# Nanobody substitutions against a JAB domain-containing protein

The target is a JAB domain-containing protein.

Target sequence: MWLIKKNTLQMIMEASKDSYPKEFGALLRAEGNIIYEIALVPGTIQSERYTLFYMYNKPIDFSIVGSVHSHPSGVTLPSDEDLHMFSMTGSVHIIVGYPFNLENYSAYDRSGNRIQVDIL

Starting nanobody, numbered sequentially along the chain: EVQLVESGGGVVQPGGSLRLSCAASGFTIRKDAMSWVRQAPGKGPEWVSSITSRRGYTLYADSVKGRFTISRDNSKNTLYLQMNSLRPEDTALYYCAKESERSIRDYDYSSQGTLVTVSS

All structures and binding outcomes described here are computed predictions, not measurements.

## E99R

Is predicted binding to the target enhanced by E99R? No, it is diminished.

Glu99, at the start of the binder's CDR3 loop, forms a salt bridge with Lys5 on a target strand. With arginine there, no reliable bound structure emerges. The likely problem is that an attractive pair of charges becomes a repulsive one. The starting design remains the incumbent, the best design so far.

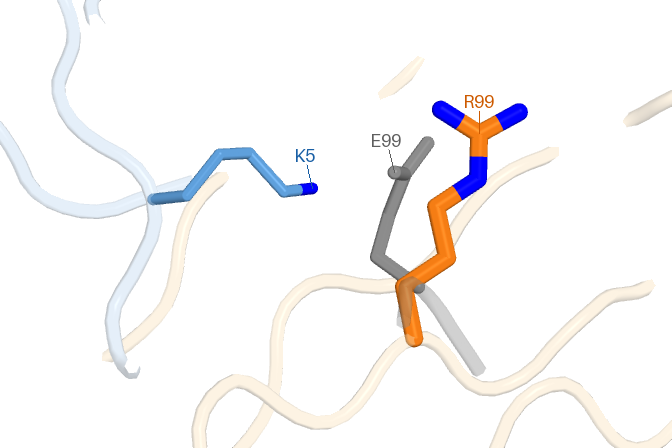
E99R laid onto the earlier design's pose near target Lys5, with the old side chain gray, the new one orange and the target blue. Throughout, dashed lines are the polar contacts of just the one model drawn; a bond that most other predictions lack is treated as absent in the text.

## S50T

Can S50T be regarded as beneficial for engagement of the target? No, it is predicted to be detrimental.

Binder Ser50, at the edge of CDR2, only grazes target Leu120. Threonine keeps the hydroxyl and adds a methyl branch, yet this candidate cannot be placed on the target with confidence. Space may be limited here, though so light a contact does not establish the cause.

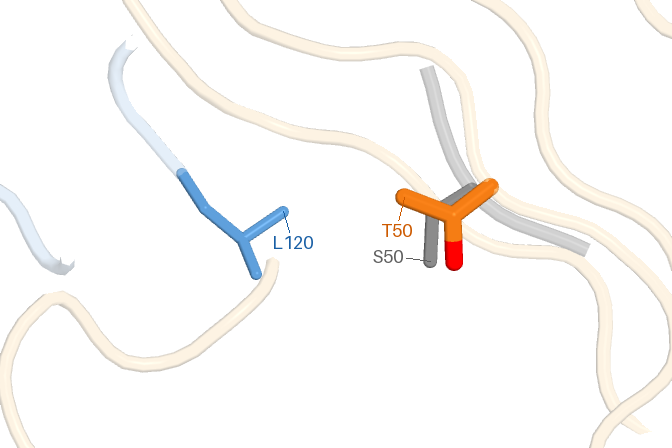
S50T beside target Leu120.

## T52D

In what direction, if any, would T52D move binding to the target? Downward, according to the prediction.

Thr52 in the binder's CDR2 rests against target Asp118 and hydrogen-bonds to it. Aspartate would replace a hydrogen-bond donor with a negative charge facing another carboxylate, which may explain why the candidate has no well-defined pose.

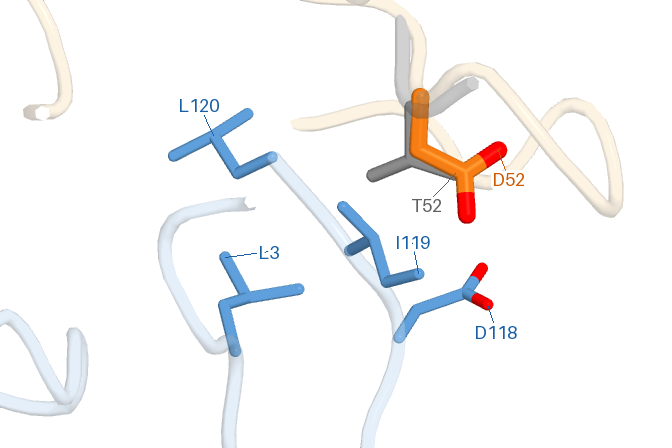
T52D laid onto the earlier design's pose, with target Leu3, Asp118, Ile119 and Leu120.

## S50M

Does the S50M variant enhance binding to the target? No, computed binding is diminished.

Methionine might seem a better partner than the binder's serine for hydrophobic target Leu120, but the modelled complex becomes uncertain. Together with S50T, this suggests that position 50 has little tolerance for added bulk.

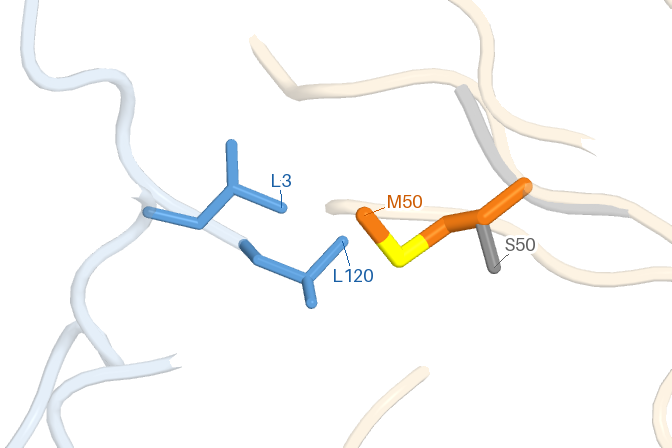
S50M laid onto the earlier design's pose, near target Leu3 and Leu120.

## R54Y

Can R54Y be considered beneficial for engaging the target? Yes, it is predicted to be beneficial.

Arg54 in the binder's CDR2 lies against target Glu103 and Tyr105, with a hydrogen bond to the latter. Tyrosine instead settles against target Leu102 and Ile119, nonpolar residues that plausibly suit an aromatic ring.

Elsewhere, binder Lys31 gains a backbone hydrogen bond and binder Asp32 a salt bridge, both with target Lys6. Binder Thr52 now touches target Ile119, while binder Ser53 loses a hydrogen bond to that residue's backbone. The benefit may therefore extend beyond the ring itself. This candidate becomes the incumbent.

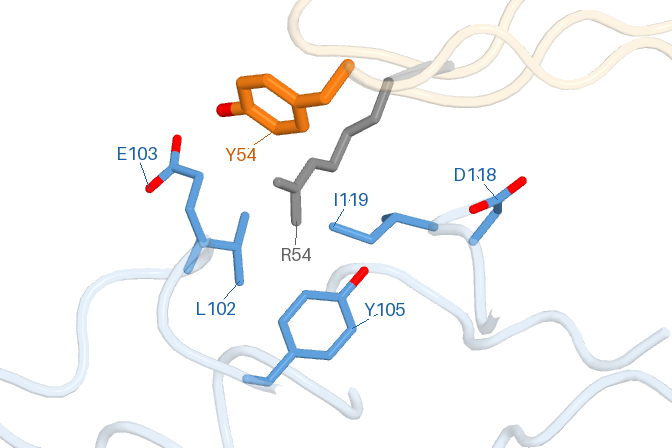
R54Y among target Leu102, Glu103, Tyr105, Asp118 and Ile119.

## E101D

Which way, if at all, would E101D move predicted binding? Upward.

Glu101 in the binder's CDR3 makes backbone-to-backbone hydrogen bonds with Lys6 and Asn7 in a target helix. It also leans on that lysine and forms a salt bridge with it. Aspartate, one methylene shorter, keeps the backbone bonds and the packing but gives up the salt bridge, so the contacts do not explain the gain. E101D joins R54Y in the incumbent.

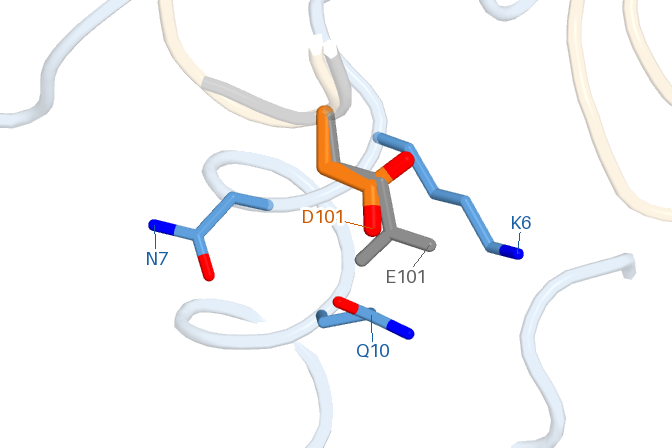
E101D with target Lys6, Asn7 and Gln10.

## Y57P

Is binding to the target enhanced by the Y57P variant? No, it is predicted to be greatly diminished.

In the incumbent, Tyr57 of CDR2 covers target Met1, Gln116 and Asp118. The proline candidate yields no trustworthy pose. Besides removing the aromatic ring, proline restricts the backbone and lacks an amide hydrogen, so it may distort this stretch of the binder.

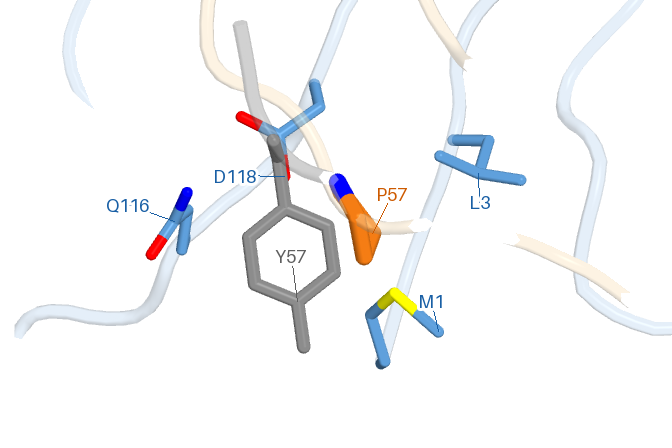
Y57P with target Met1, Leu3, Gln116 and Asp118.

## S50R

Can S50R be regarded as beneficial for target engagement? No, it is strongly detrimental in the prediction.

Arginine presses against target Leu120, which binder Ser50 hardly reaches. However, binder Thr52 loses contact with target Ile119, binder Glu99 loses its salt bridge to target Lys5, and binder Asp101 loses its backbone bond to target Lys6. The long side chain seems to make room for itself at the expense of the surrounding interface.

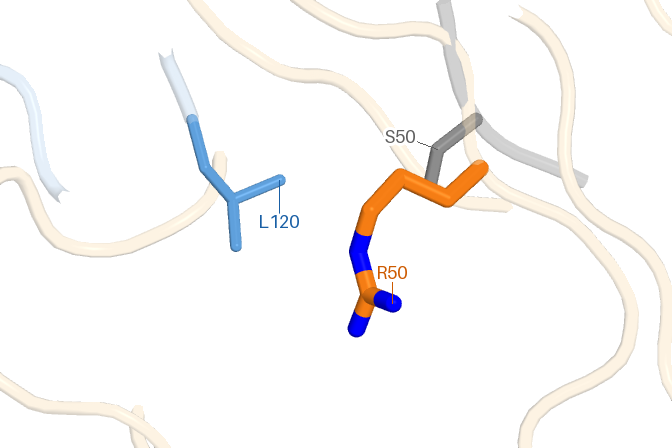
S50R beside target Leu120.

## S53A

In what direction, if any, would S53A shift binding? Sharply upward, as computed.

Ser53 in the binder's CDR2 sits against target Ile119, and their backbones share a hydrogen bond. Alanine preserves both interactions. Nearby, binder Thr52 picks up a hydrogen bond to target Asp118, and binder Arg55 gains packing and a hydrogen bond with target Gln116.

One interpretation is that a methyl group suits the isoleucine better than a hydroxyl, which is costly to bury without a partner, and lets the loop seat more closely. S53A is carried forward with R54Y and E101D.

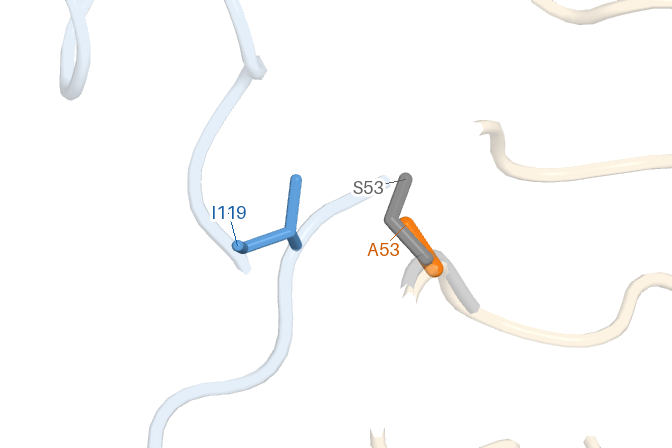
S53A beside target Ile119.

## S100E

Does S100E enhance binding to the target? No, predicted binding is much diminished.

Ser100 in the binder's CDR3 has a backbone hydrogen bond with target Lys5. Glutamate might look attractive near a lysine, but no dependable complex is modelled. The larger, charged side chain may not fit where the loop runs so close to the target.

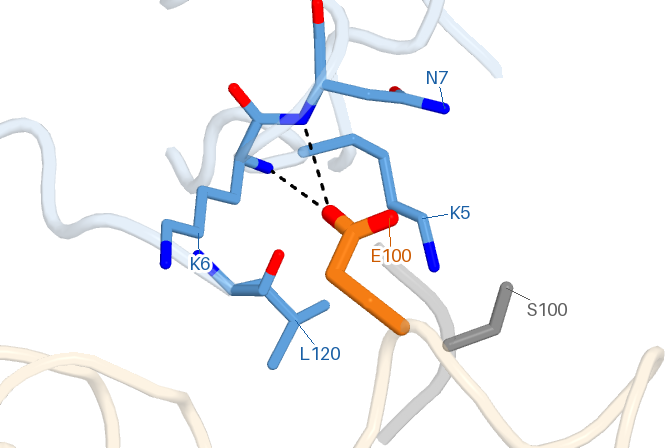
S100E with target Lys5, Lys6, Asn7 and Leu120.

## E99K

Can E99K be counted as beneficial for engagement of the target? No, it is expected to be highly detrimental.

The incumbent's Glu99 pairs with target Lys5 and also touches target Leu120. Lysine leaves the binding arrangement unresolved. As with E99R, a positive charge facing the target's lysine is a likely cause.

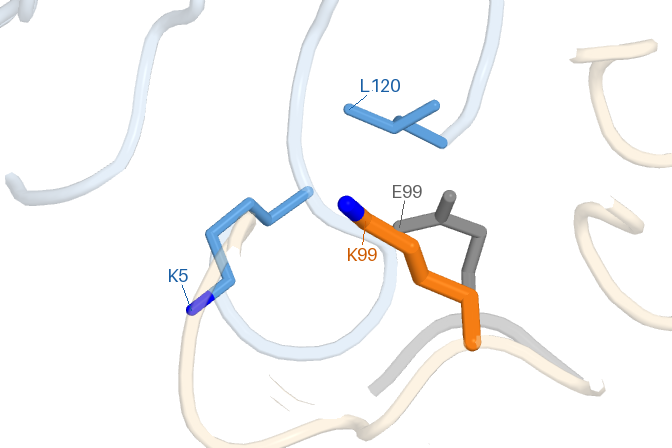
E99K with target Lys5 and Leu120.

## Y57N

In what direction, if any, would Y57N move binding to the target? In neither; predicted binding stays about where it is.

Binder Tyr57 at this stage contacts target Met1 and Asp118. Asparagine lets go of the methionine but stays against the aspartate and hydrogen-bonds to it. Binder Leu59 takes up contact with target Met1, while binder Arg55 loses its packing against target Gln116 and comes near the like charge of target Arg114. Gains and losses appear to cancel, and the incumbent keeps tyrosine.

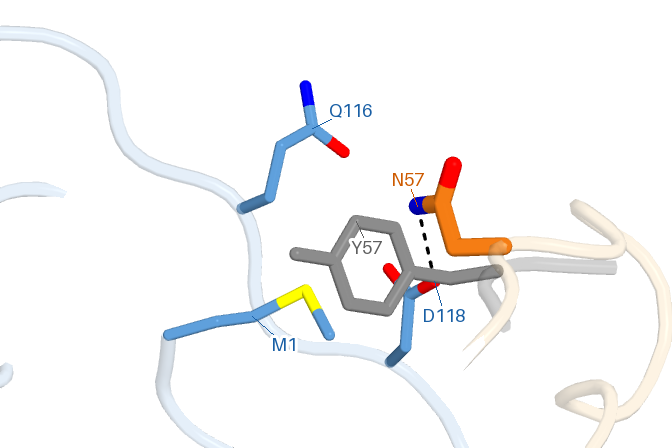
Y57N with target Met1, Gln116 and Asp118.

## Y57S

Is modelled binding enhanced by the Y57S variant? No, it is essentially unaltered.

Serine retains the binder's contact with target Met1 and trades packing against target Asp118 for hydrogen bonds to that residue and target Gln116. The aromatic ring thus looks dispensable, which supports a backbone explanation for the proline result. The incumbent is unchanged.

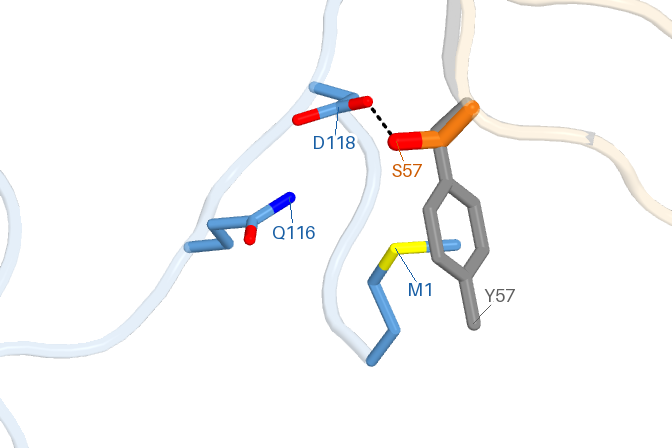
Y57S with target Met1, Gln116 and Asp118.

## E99D

Can E99D be regarded as beneficial for engaging the target? No, it is predicted to be severely detrimental.

Aspartate retains the charge that binder Glu99 presents to target Lys5, yet the candidate finds no convincing pose. The shorter side chain may be unable to reach that lysine while also lying against target Leu120. The same shortening is favored at binder position 101, so the effect of a conservative substitution depends on its surroundings.

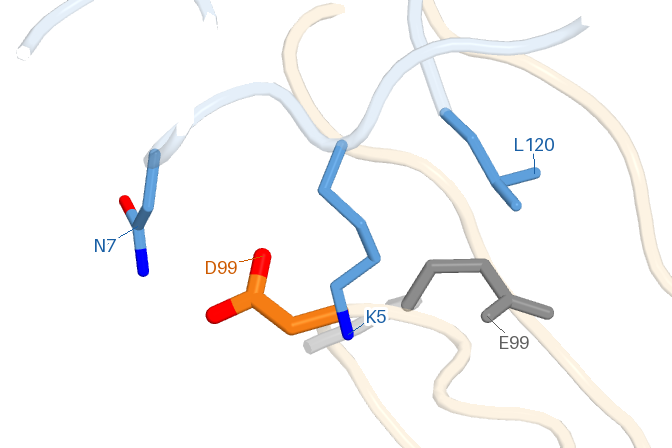
E99D with target Lys5, Asn7 and Leu120.

## I104R

Which way, if at all, would I104R move binding? Steeply downward, in the prediction.

Ile104 in the binder's CDR3 nestles among the target's strand residues Lys5, Glu31, Ile34 and Tyr36. Arginine exchanges that packing for a salt bridge with target Glu31. Binder Tyr57 also loses contact with target Asp118, and binder Asp101 loses its packing and backbone bond with target Lys6. A charge pair apparently cannot replace a well-fitted hydrophobic side chain here.

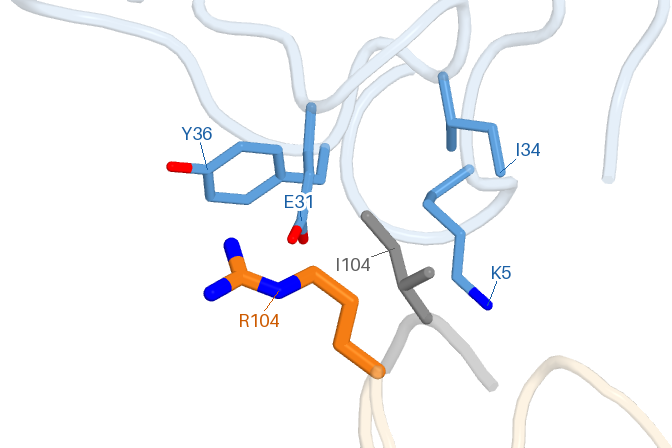
I104R among target Lys5, Glu31, Ile34 and Tyr36.

## R102D

Is binding to the target enhanced by R102D? No, computed binding is essentially unaltered.

Arginine and aspartate at this CDR3 position both touch target Asn7 and hydrogen-bond to it. That neutral amide can donate or accept a hydrogen bond, which may be why charge reversal is tolerated. Binder Asp101 gains contact with the same asparagine, while binder Arg55 loses its hold on target Gln116. The incumbent retains Arg102.

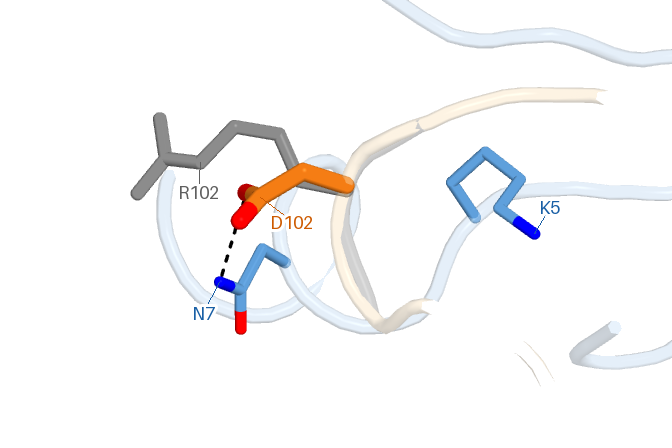
R102D with target Lys5 and Asn7.

## T52M

Can T52M be considered beneficial for target engagement? No, it is modelled as detrimental.

Binder Thr52 touches target Asp118 and Ile119. Methionine extends this contact to target Leu3 and Leu120 but gives up the hydrogen bond to the aspartate. Also lost are binder Arg55's hydrogen bond to target Gln116, binder Glu99's salt bridge to target Lys5, and binder Asp101's packing against target Lys6. Taken with T52D, this suggests a preference for a compact, neutral hydrogen-bond donor.

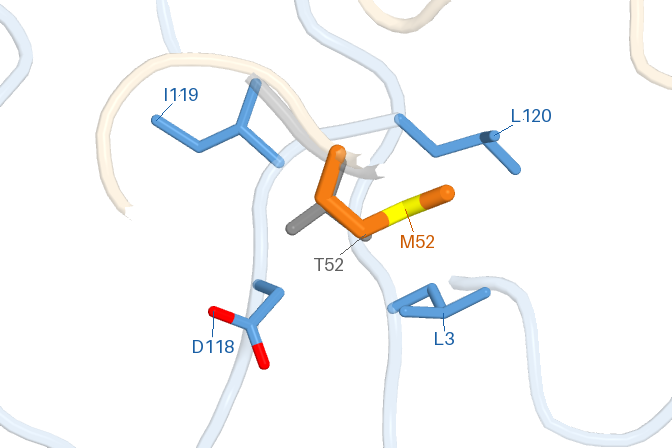
T52M with target Leu3, Asp118, Ile119 and Leu120.

## D101Q

In what direction, if any, would D101Q move predicted binding? Far downward.

Like binder Asp101, glutamine rests on target Lys6 and bonds to the backbone of target Asn7, but it loses the backbone bond to the lysine. Aspartate and glutamate both support that bond, so a negative charge near the lysine may help position the loop even without a direct salt bridge. The incumbent keeps Asp101.

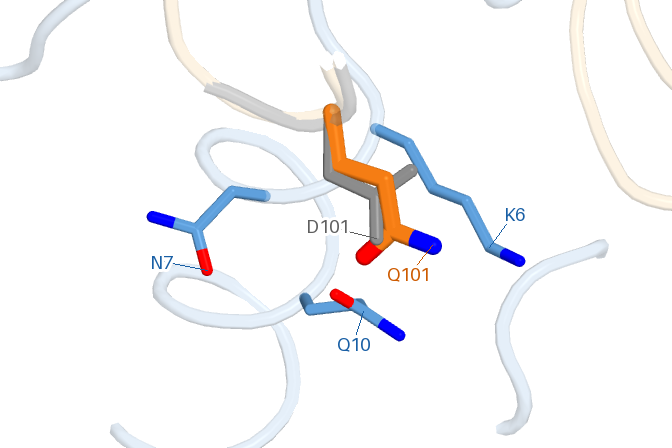
D101Q with target Lys6, Asn7 and Gln10.

## S53A/R54Y/E101D

The best design of the series carries S53A/R54Y/E101D. Its predicted binding is far better than that of the starting nanobody, and its interface is modelled with confidence.

Final sequence: EVQLVESGGGVVQPGGSLRLSCAASGFTIRKDAMSWVRQAPGKGPEWVSSITAYRGYTLYADSVKGRFTISRDNSKNTLYLQMNSLRPEDTALYYCAKESDRSIRDYDYSSQGTLVTVSS

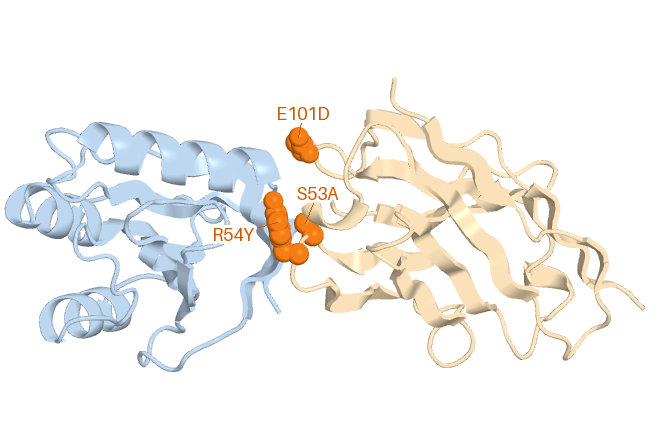
The whole final complex, with the target pale blue, the binder pale orange and the side chains of S53A/R54Y/E101D as orange spheres.

## What this target wants from a binder

Along the target's C-terminal strand, the predictions favor a closely fitting CDR2. Binder position 52 suits threonine, which hydrogen-bonds to target Asp118. Position 53 suits a small, nonpolar alanine against target Ile119, and position 54 a tyrosine against target Leu102, Glu103 and Ile119. Binder Arg55 adds a hydrogen bond to target Gln116 and a salt bridge to target Asp118. In CDR1, binder Arg30 and Asp32 pair with target Glu103 and Lys6, respectively, although no candidate tests positions 30, 32 or 55 directly.

In CDR3, the predictions favor preserving the backbone hydrogen bonds with target Lys5, Lys6 and Asn7. Of the side chains compared, the binder does best with glutamate's charge and reach at 99, a small serine at 100, a short acidic aspartate at 101 and a hydrophobic isoleucine at 104.

Binder positions 57 and 102 are more permissive: the first accepts asparagine or serine and the second aspartate, with little predicted change. The substitutions to avoid are those that enlarge Ser50, put an acid or a long side chain at 52, introduce proline at 57, shorten Glu99 or reverse its charge, place glutamate at 100, swap the acid at 101 for glutamine, or trade the packing at 104 for a salt bridge.